Nanobody variants against a Bradyrhizobium RNA polymerase alpha C-terminal domain protein

The nanobody covered a patch of helices and adjoining loops where alanine, leucine and phenylalanine side chains lay among glutamates, serines and a lysine. This surface belonged to the target, a DNA-directed RNA polymerase subunit alpha C-terminal domain-containing protein from Bradyrhizobium. All structures were computed, and every effect on binding was a judgment drawn from a predicted interface, with nothing measured.

Target sequence: MSELEPTPELPDKTPTREIRLPTRIKNVLFAAGLKTVGEVRETSDEALLSFPDFGKASVAHLRETLGPGKKPA

Starting nanobody: QVQLVESGGALVQPGGSLRLSCAASGRTFSIKSMRWYRQAPGKEREWVAYINSSEGFTLYEDSVKGRFTISRDDARNTVYLQMNSLKPEDTAVYYCAALGSDSSGIYPYWGQGTQVTVSS

The predicted pose of the binder on its target:
Amino acid sequence: MSELEPTPELPDKTPTREIRLPTRIKNVLFAAGLKTVGEVRETSDEALLSFPDFGKASVAHLRETLGPGKKPA
Amino acid sequence: QVQLVESGGALVQPGGSLRLSCAASGRTFSIKSMRWYRQAPGKEREWVAYINSSEGFTLYEDSVKGRFTISRDDARNTVYLQMNSLKPEDTAVYYCAALGSDSSGIYPYWGQGTQVTVSS
Repeated sequence: MSELEPTPELPDKTPTREIRLPTRIKNVLFAAGLKTVGEVRETSDEALLSFPDFGKASVAHLRETLGPGKKPA
Repeated sequence: QVQLVESGGALVQPGGSLRLSCAASGRTFSIKSMRWYRQAPGKEREWVAYINSSEGFTLYEDSVKGRFTISRDDARNTVYLQMNSLKPEDTAVYYCAALGSDSSGIYPYWGQGTQVTVSS
């Protein structure tokens, strides 16, 4: 089974479990209930940082690979 | 605006049980996940239990496994924490937290807390 490369062009409906991300990041996204790339893009940096295993480097990785998050706040 | 309200905190003897509730309200608020944290006096806040919105997947901090159960009522945006076999070490203010979705995005929310005291 191949995983999809994370890119800003992935459709919002793409399941997060099908993209190539570090296992640690995928586990936090699952626990948070963020099941699609679109939900990750809509999730604030503050919300992601609220998880103990998810720091600024993890946020930066997501934004650099899946594109910028939601602009307002 | 979105509000989280905890209830059910009380004074209870060791070995007793309590059920905490956390109700989320807000007109366009949809819950992605909910969590319980606790903070004892002079200590850092620590996580207790997680539940996600779709499967009811749960995860527990090691010291509460087998004693605490998190559950949810999706229709009422409410999460519960059933606490059994309570110990003095469980004494803390218990907070619920949520990731909630509205038309502008997905944001974190915290409640004000409910006091649980386990003492003989």

Residues were numbered sequentially along each chain, without an antibody numbering scheme. Each mutant was made from the running best, initially the starting nanobody, and compared with it.

Leucine in place of Ser33, in the binder's CDR1, ranked worse. The serine had rested against target Ala32 and hydrogen-bonded to its backbone, whereas the mutant could not be placed reliably on the target. Leucine has no hydroxyl and needs more room, and either difference may have mattered so close to the target's main chain.

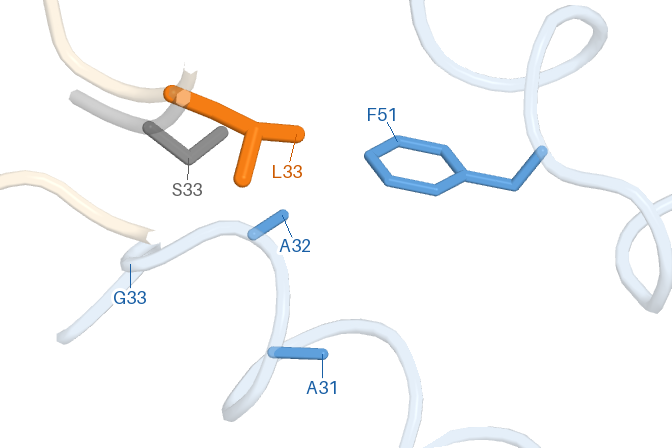
Leucine (orange) in place of binder Ser33 (gray), with target Ala31, Ala32, Gly33 and Phe51 in blue. Each close-up shows one of several predicted models, with close polar atoms joined by dashes; the discussion ignores those that don't recur across predictions.

Arginine in place of Tyr50, in CDR2, was predicted to impair binding. The tyrosine had touched target Phe51, and with arginine the binding geometry became uncertain. A long, charged side chain was plausibly a poor neighbor for this nonpolar spot.

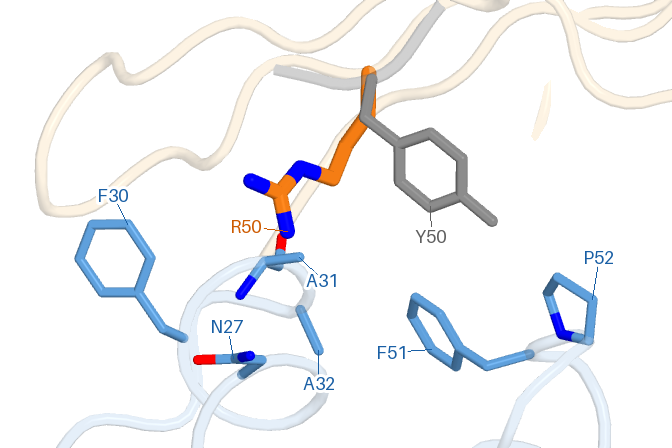
Arginine in place of binder Tyr50, overlaid on the earlier design's pose, with target residues including Ala31, Ala32, Phe51 and Pro52.

Valine in place of Pro108, in CDR3, ranked far better and became the running best. Both residues lay against target Glu46 and Ala47. Elsewhere, binder Lys32 reached target Gly33, binder Tyr50 traded target Phe51 for Pro52, binder Leu99 left target Ala47, and binder Ile106 lost a backbone hydrogen bond to target Ser44. These shifts did not obviously explain so large a gain. Removing proline's backbone constraint may have let the loop settle more comfortably.

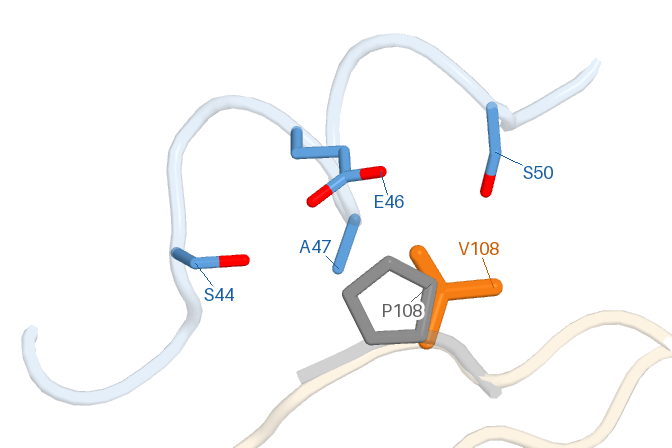
Valine in place of binder Pro108, with target Ser44, Glu46, Ala47 and Ser50.

With methionine in place of Ile106, also in CDR3, the design ranked worse. Isoleucine had fitted among target Leu34, Glu39, Glu42 and Thr43, while its backbone hydrogen-bonded to those of Glu42 and Ser44. Methionine retained only the packing with Leu34 and Thr43 and the bond to Glu42, and binder Val108 lost target Glu46. New CDR2 contacts did not compensate, suggesting that a flexible, unbranched chain filled this site less well.

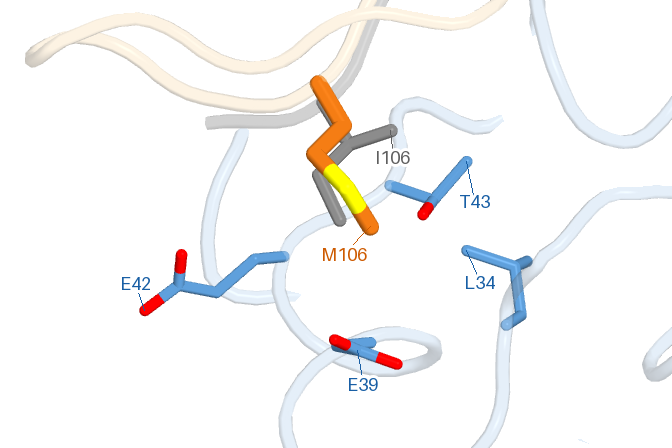
Methionine in place of binder Ile106, with target Leu34, Glu39, Glu42 and Thr43.

Alanine in place of Gly100, in CDR3, was predicted to improve binding and was carried forward with Val108. Neither residue made lasting contact with the target, but binder Tyr50 and Leu59 gained contacts with target Ala32 and Val28, respectively. The benefit was probably indirect, perhaps because alanine restricted the shapes the loop could adopt.

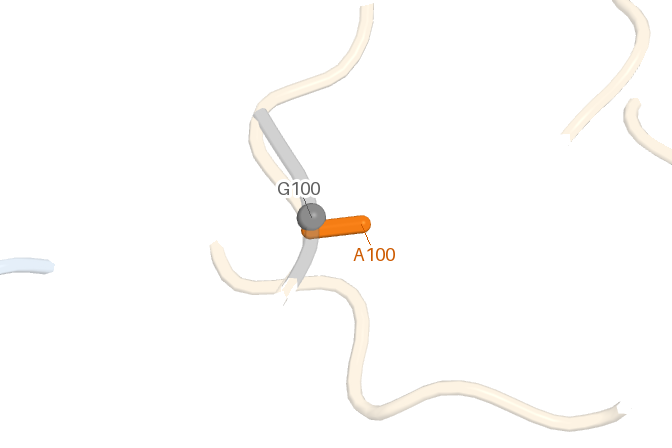
Alanine in place of binder Gly100, with no target residue near enough to draw.

Tryptophan in place of Ile51, in CDR2, left the ranking about the same and was not kept. Either side chain only grazed target Ala31, and the surrounding changes were mixed: binder Arg35 gained a hydrogen bond to the backbone of target Ser50, for example, while binder Ser54 lost its bond to target Lys35. The larger ring apparently found no useful surface to cover.

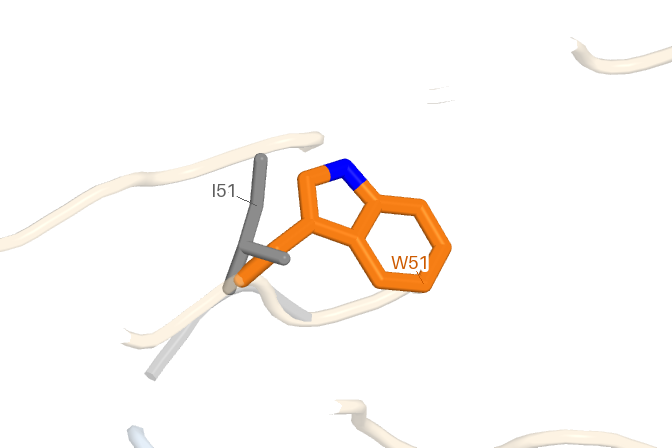
Tryptophan in place of binder Ile51, with no target residue within drawing range.

Lysine in place of Leu59, in CDR2, made little difference to the ranking, so leucine stayed. Its contacts with target Val28 and Ala31 disappeared in the mutant, and lysine found no consistent partner. Binder Tyr50 and Asn52 also lost some packing, while binder Arg35 and Leu99 gained contacts. Either the leucine contributed little or those gains offset its loss.

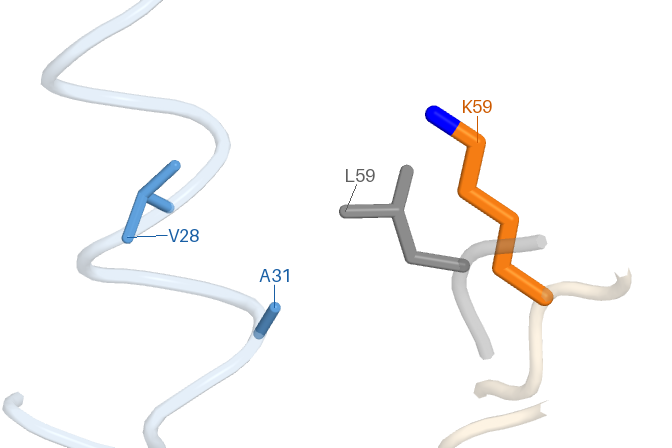
Lysine in place of binder Leu59, with target Val28 and Ala31.

Phenylalanine in place of Leu99, in CDR3, ranked far worse. Leucine had met a hydrophobic cluster of target Ala32, Leu34 and Phe51, and phenylalanine kept these partners and added Ala47. However, binder Tyr50 parted from target Ala32 and Pro52, and binder Asn52 from target Ala31. Despite some new contacts elsewhere, the rigid ring may have crowded a site that leucine already filled.

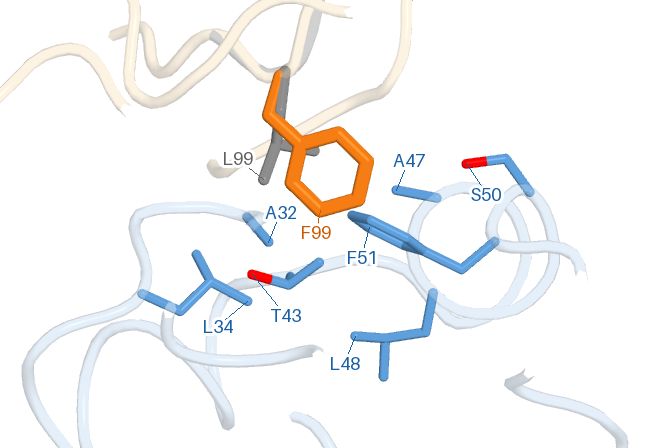
Phenylalanine in place of binder Leu99, with target residues including Ala32, Leu34, Ala47 and Phe51.

Histidine in place of binder Ile106 was predicted to impair binding severely. It preserved the backbone hydrogen bonds and most of the packing, but no longer reached target Leu34, and binder Val108 again lost target Glu46. Together with the methionine result, this suggested that the site favored both the branched shape and the nonpolar character of isoleucine.

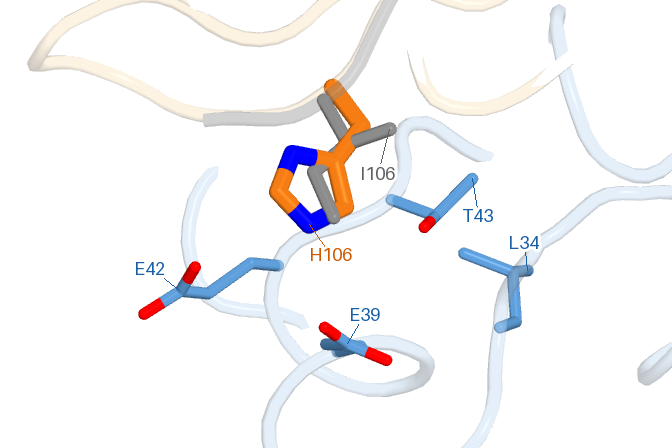
Histidine in place of binder Ile106, with target Leu34, Glu39, Glu42 and Thr43.

The mutant with leucine in place of Asn52, in CDR2, ranked worse. Asparagine had hydrogen-bonded to the backbone of target Phe30 and touched Ala31. Leucine touched both but lost the bond, and binder Lys32, Tyr50 and Leu59 shed contacts too. A small polar group seemed better suited to this exposed stretch of target backbone.

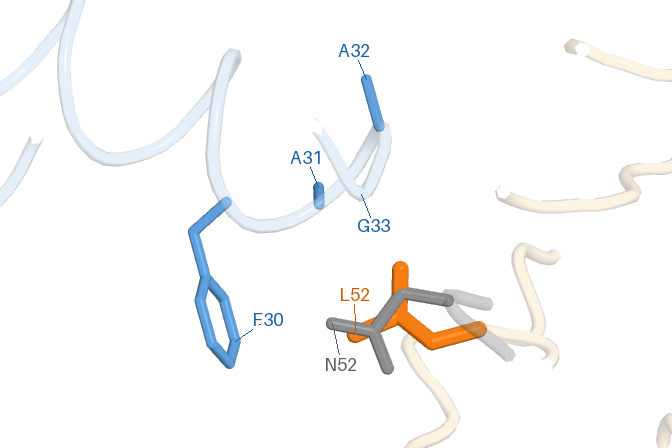
Leucine in place of binder Asn52, with target Phe30, Ala31, Ala32 and Gly33.

Tyrosine in place of Gly105, in CDR3, ranked about level with the running best and was not retained. Glycine had only brushed target Glu42. Tyrosine spread across target Glu42, Ser44, Lys70, Lys71 and Pro72 and hydrogen-bonded to the Lys70 backbone, although binder Tyr107 lost target Ser44. Much of the added contact was near the end of the target chain, which may have been too mobile to offer much.

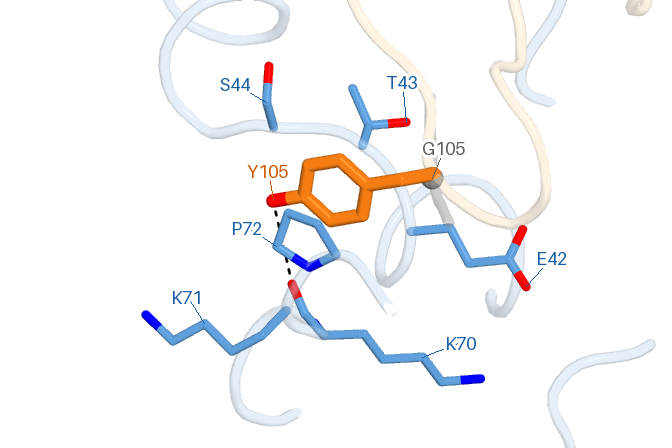
Tyrosine in place of binder Gly105, with target residues including Glu42, Ser44, Lys70, Lys71 and Pro72.

Phenylalanine in place of binder Ser33 ranked far worse. Where serine had bonded to the backbone of target Ala32, the mutant gave no dependable bound arrangement to inspect. As with leucine at this position, excess bulk and the missing hydroxyl were the likely causes.

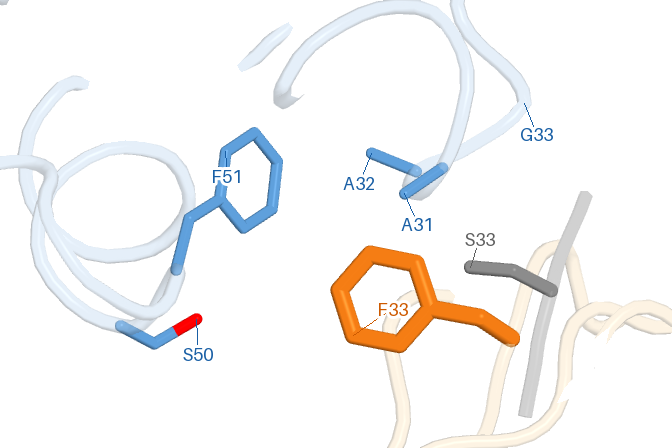
Phenylalanine in place of binder Ser33, with target Ala31, Ala32, Gly33, Ser50 and Phe51.

With isoleucine in place of Arg35, in CDR1, predicted binding was greatly impaired. Arginine had hydrogen-bonded to target Ser50 and lain against Phe51. Isoleucine held on to neither, and binder Leu59 lost target Val28. The shorter side chain probably could not span the distance to the target.

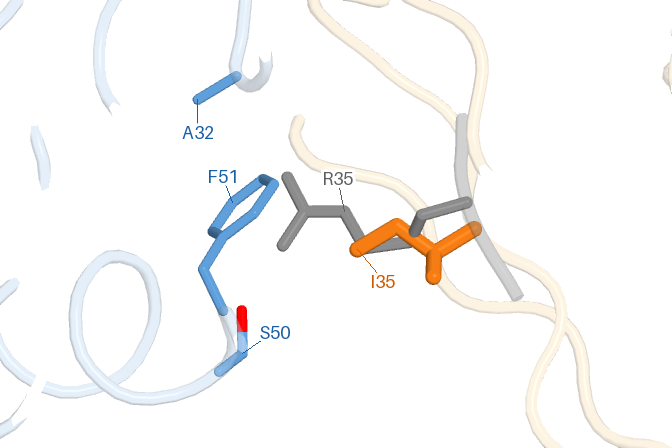
Isoleucine in place of binder Arg35, with target Ala32, Ser50 and Phe51.

Arginine in place of binder Ser33 ranked far worse than the running best. The serine's close fit against target Ala32 again gave way to an uncertain placement of the nanobody. Since arginine can donate hydrogen bonds, size was the simplest explanation common to the replacements at this position.

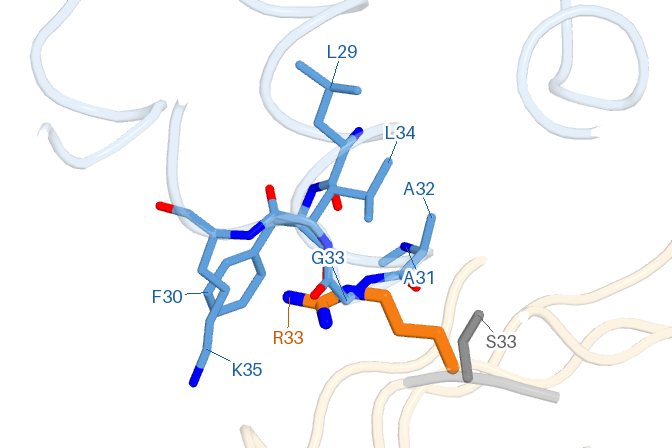
Arginine in place of binder Ser33, overlaid on the earlier design's pose, with target Leu29 through Lys35.

Alanine in place of binder Tyr50 ranked better and joined Val108 and Ala100 in the running best. The tyrosine had by then contacted target Ala31, Ala32, Phe51 and Pro52, whereas alanine scarcely reached Ala31. Target Ser50 also switched hydrogen-bond partners, from binder Arg35 to Tyr37 of the nanobody framework. Removing the ring may have let the framework sit more favorably against the target, a relief that the bulky arginine tried earlier would not have offered.

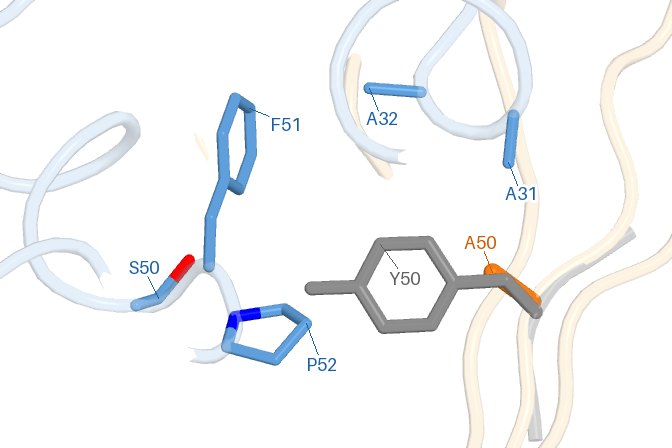
Alanine in place of binder Tyr50, with target Ala31, Ala32, Ser50, Phe51 and Pro52.

Aspartate in place of Glu55, in CDR2, left predicted binding essentially unchanged and was not adopted. Glutamate had touched target Phe30 and Lys35 and formed a salt bridge with the lysine. The shorter aspartate kept only the Phe30 contact, which suggested that this salt bridge was dispensable.

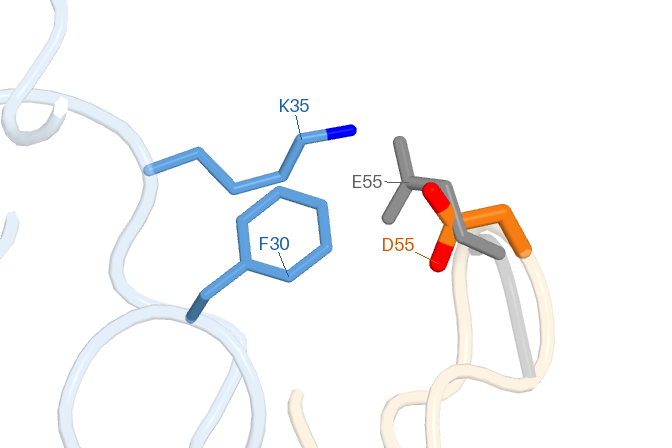
Aspartate in place of binder Glu55, with target Phe30 and Lys35.

Histidine in place of binder Asn52 was predicted to impair binding. In the running best, asparagine bonded to the backbone of target Phe30 and met Ala31 through both packing and a main-chain hydrogen bond. Histidine merely leaned on Phe30, and binder Ser54 lost its bond to target Lys35. Though polar, the ring was probably too large to preserve this close fit.

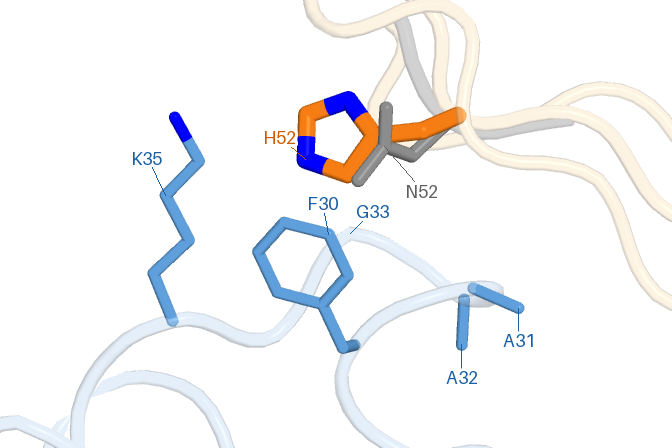
Histidine in place of binder Asn52, with target Phe30, Ala31, Ala32, Gly33 and Lys35.

Alanine in place of binder Glu55 ranked worse. It gave up the contacts with both target Phe30 and Lys35. Because aspartate had been tolerated without the salt bridge, the cost more likely came from losing the Phe30 contact, the negative charge near the lysine, or both.

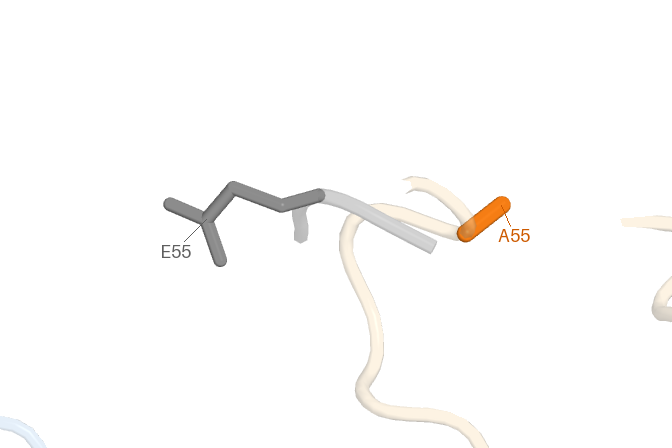
Alanine in place of binder Glu55, with the old binder overlaid on the new pose and no target residue near enough to draw.

Aspartate in place of binder Asn52 ranked about the same, and asparagine was retained. Aspartate lost the bond to the backbone of target Phe30 but preserved the packing and main-chain bond with Ala31. It also formed a salt bridge with target Lys35, while binder Glu55 lost its own. Similar size and an exchange of polar partners seemed to leave the balance intact.

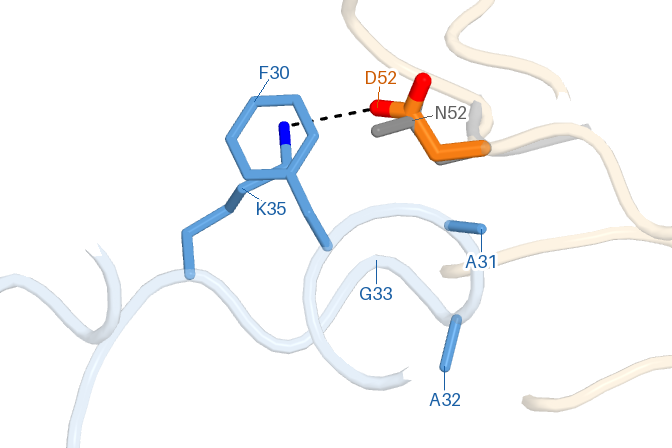
Aspartate in place of binder Asn52, with target Phe30, Ala31, Ala32, Gly33 and Lys35.

The best design overall carried alanine in place of Tyr50, alanine in place of Gly100 and valine in place of Pro108. It ranked far better than the starting nanobody, and its interface was predicted with confidence.

Final nanobody: QVQLVESGGALVQPGGSLRLSCAASGRTFSIKSMRWYRQAPGKEREWVAAINSSEGFTLYEDSVKGRFTISRDDARNTVYLQMNSLKPEDTAVYYCAALASDSSGIYVYWGQGTQVTVSS

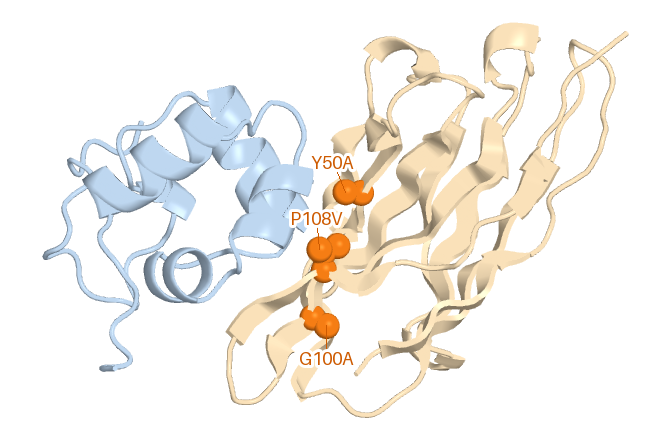
The final complex, with the target pale blue, the binder pale orange and the side chains that differ from the start as orange spheres.

The predictions favored a binder that fitted closely along target Phe30 to Leu34 and reached across to Ser50 and Phe51. On the binder, this meant a small serine at position 33 and a compact polar residue, asparagine or aspartate, at 52. It also meant aliphatic side chains, leucine at 99 and isoleucine at 106, around target Leu34. Binder Arg35 appeared valuable for its reach to target Phe51, since its hydrogen bond to Ser50 was absent from the best design, and either acidic residue served at binder position 55. The final model also held a salt bridge from binder Lys32 to target Glu39 and hydrogen bonds from binder Tyr37 to target Ser50, though neither position was varied.

Around these contacts, the predictions preferred valine at binder position 108, which gave the largest gain, and alanine at 50 and 100, where the benefit seemed indirect. They disfavored bulky residues at 33, isoleucine at 35, arginine at 50, leucine or histidine at 52, alanine at 55, phenylalanine at 99, and methionine or histidine at 106. The replacements tried at 51, 59 and 105 made little difference. On this surface, matching each side chain to the available space appeared to do more for predicted binding than adding contacts.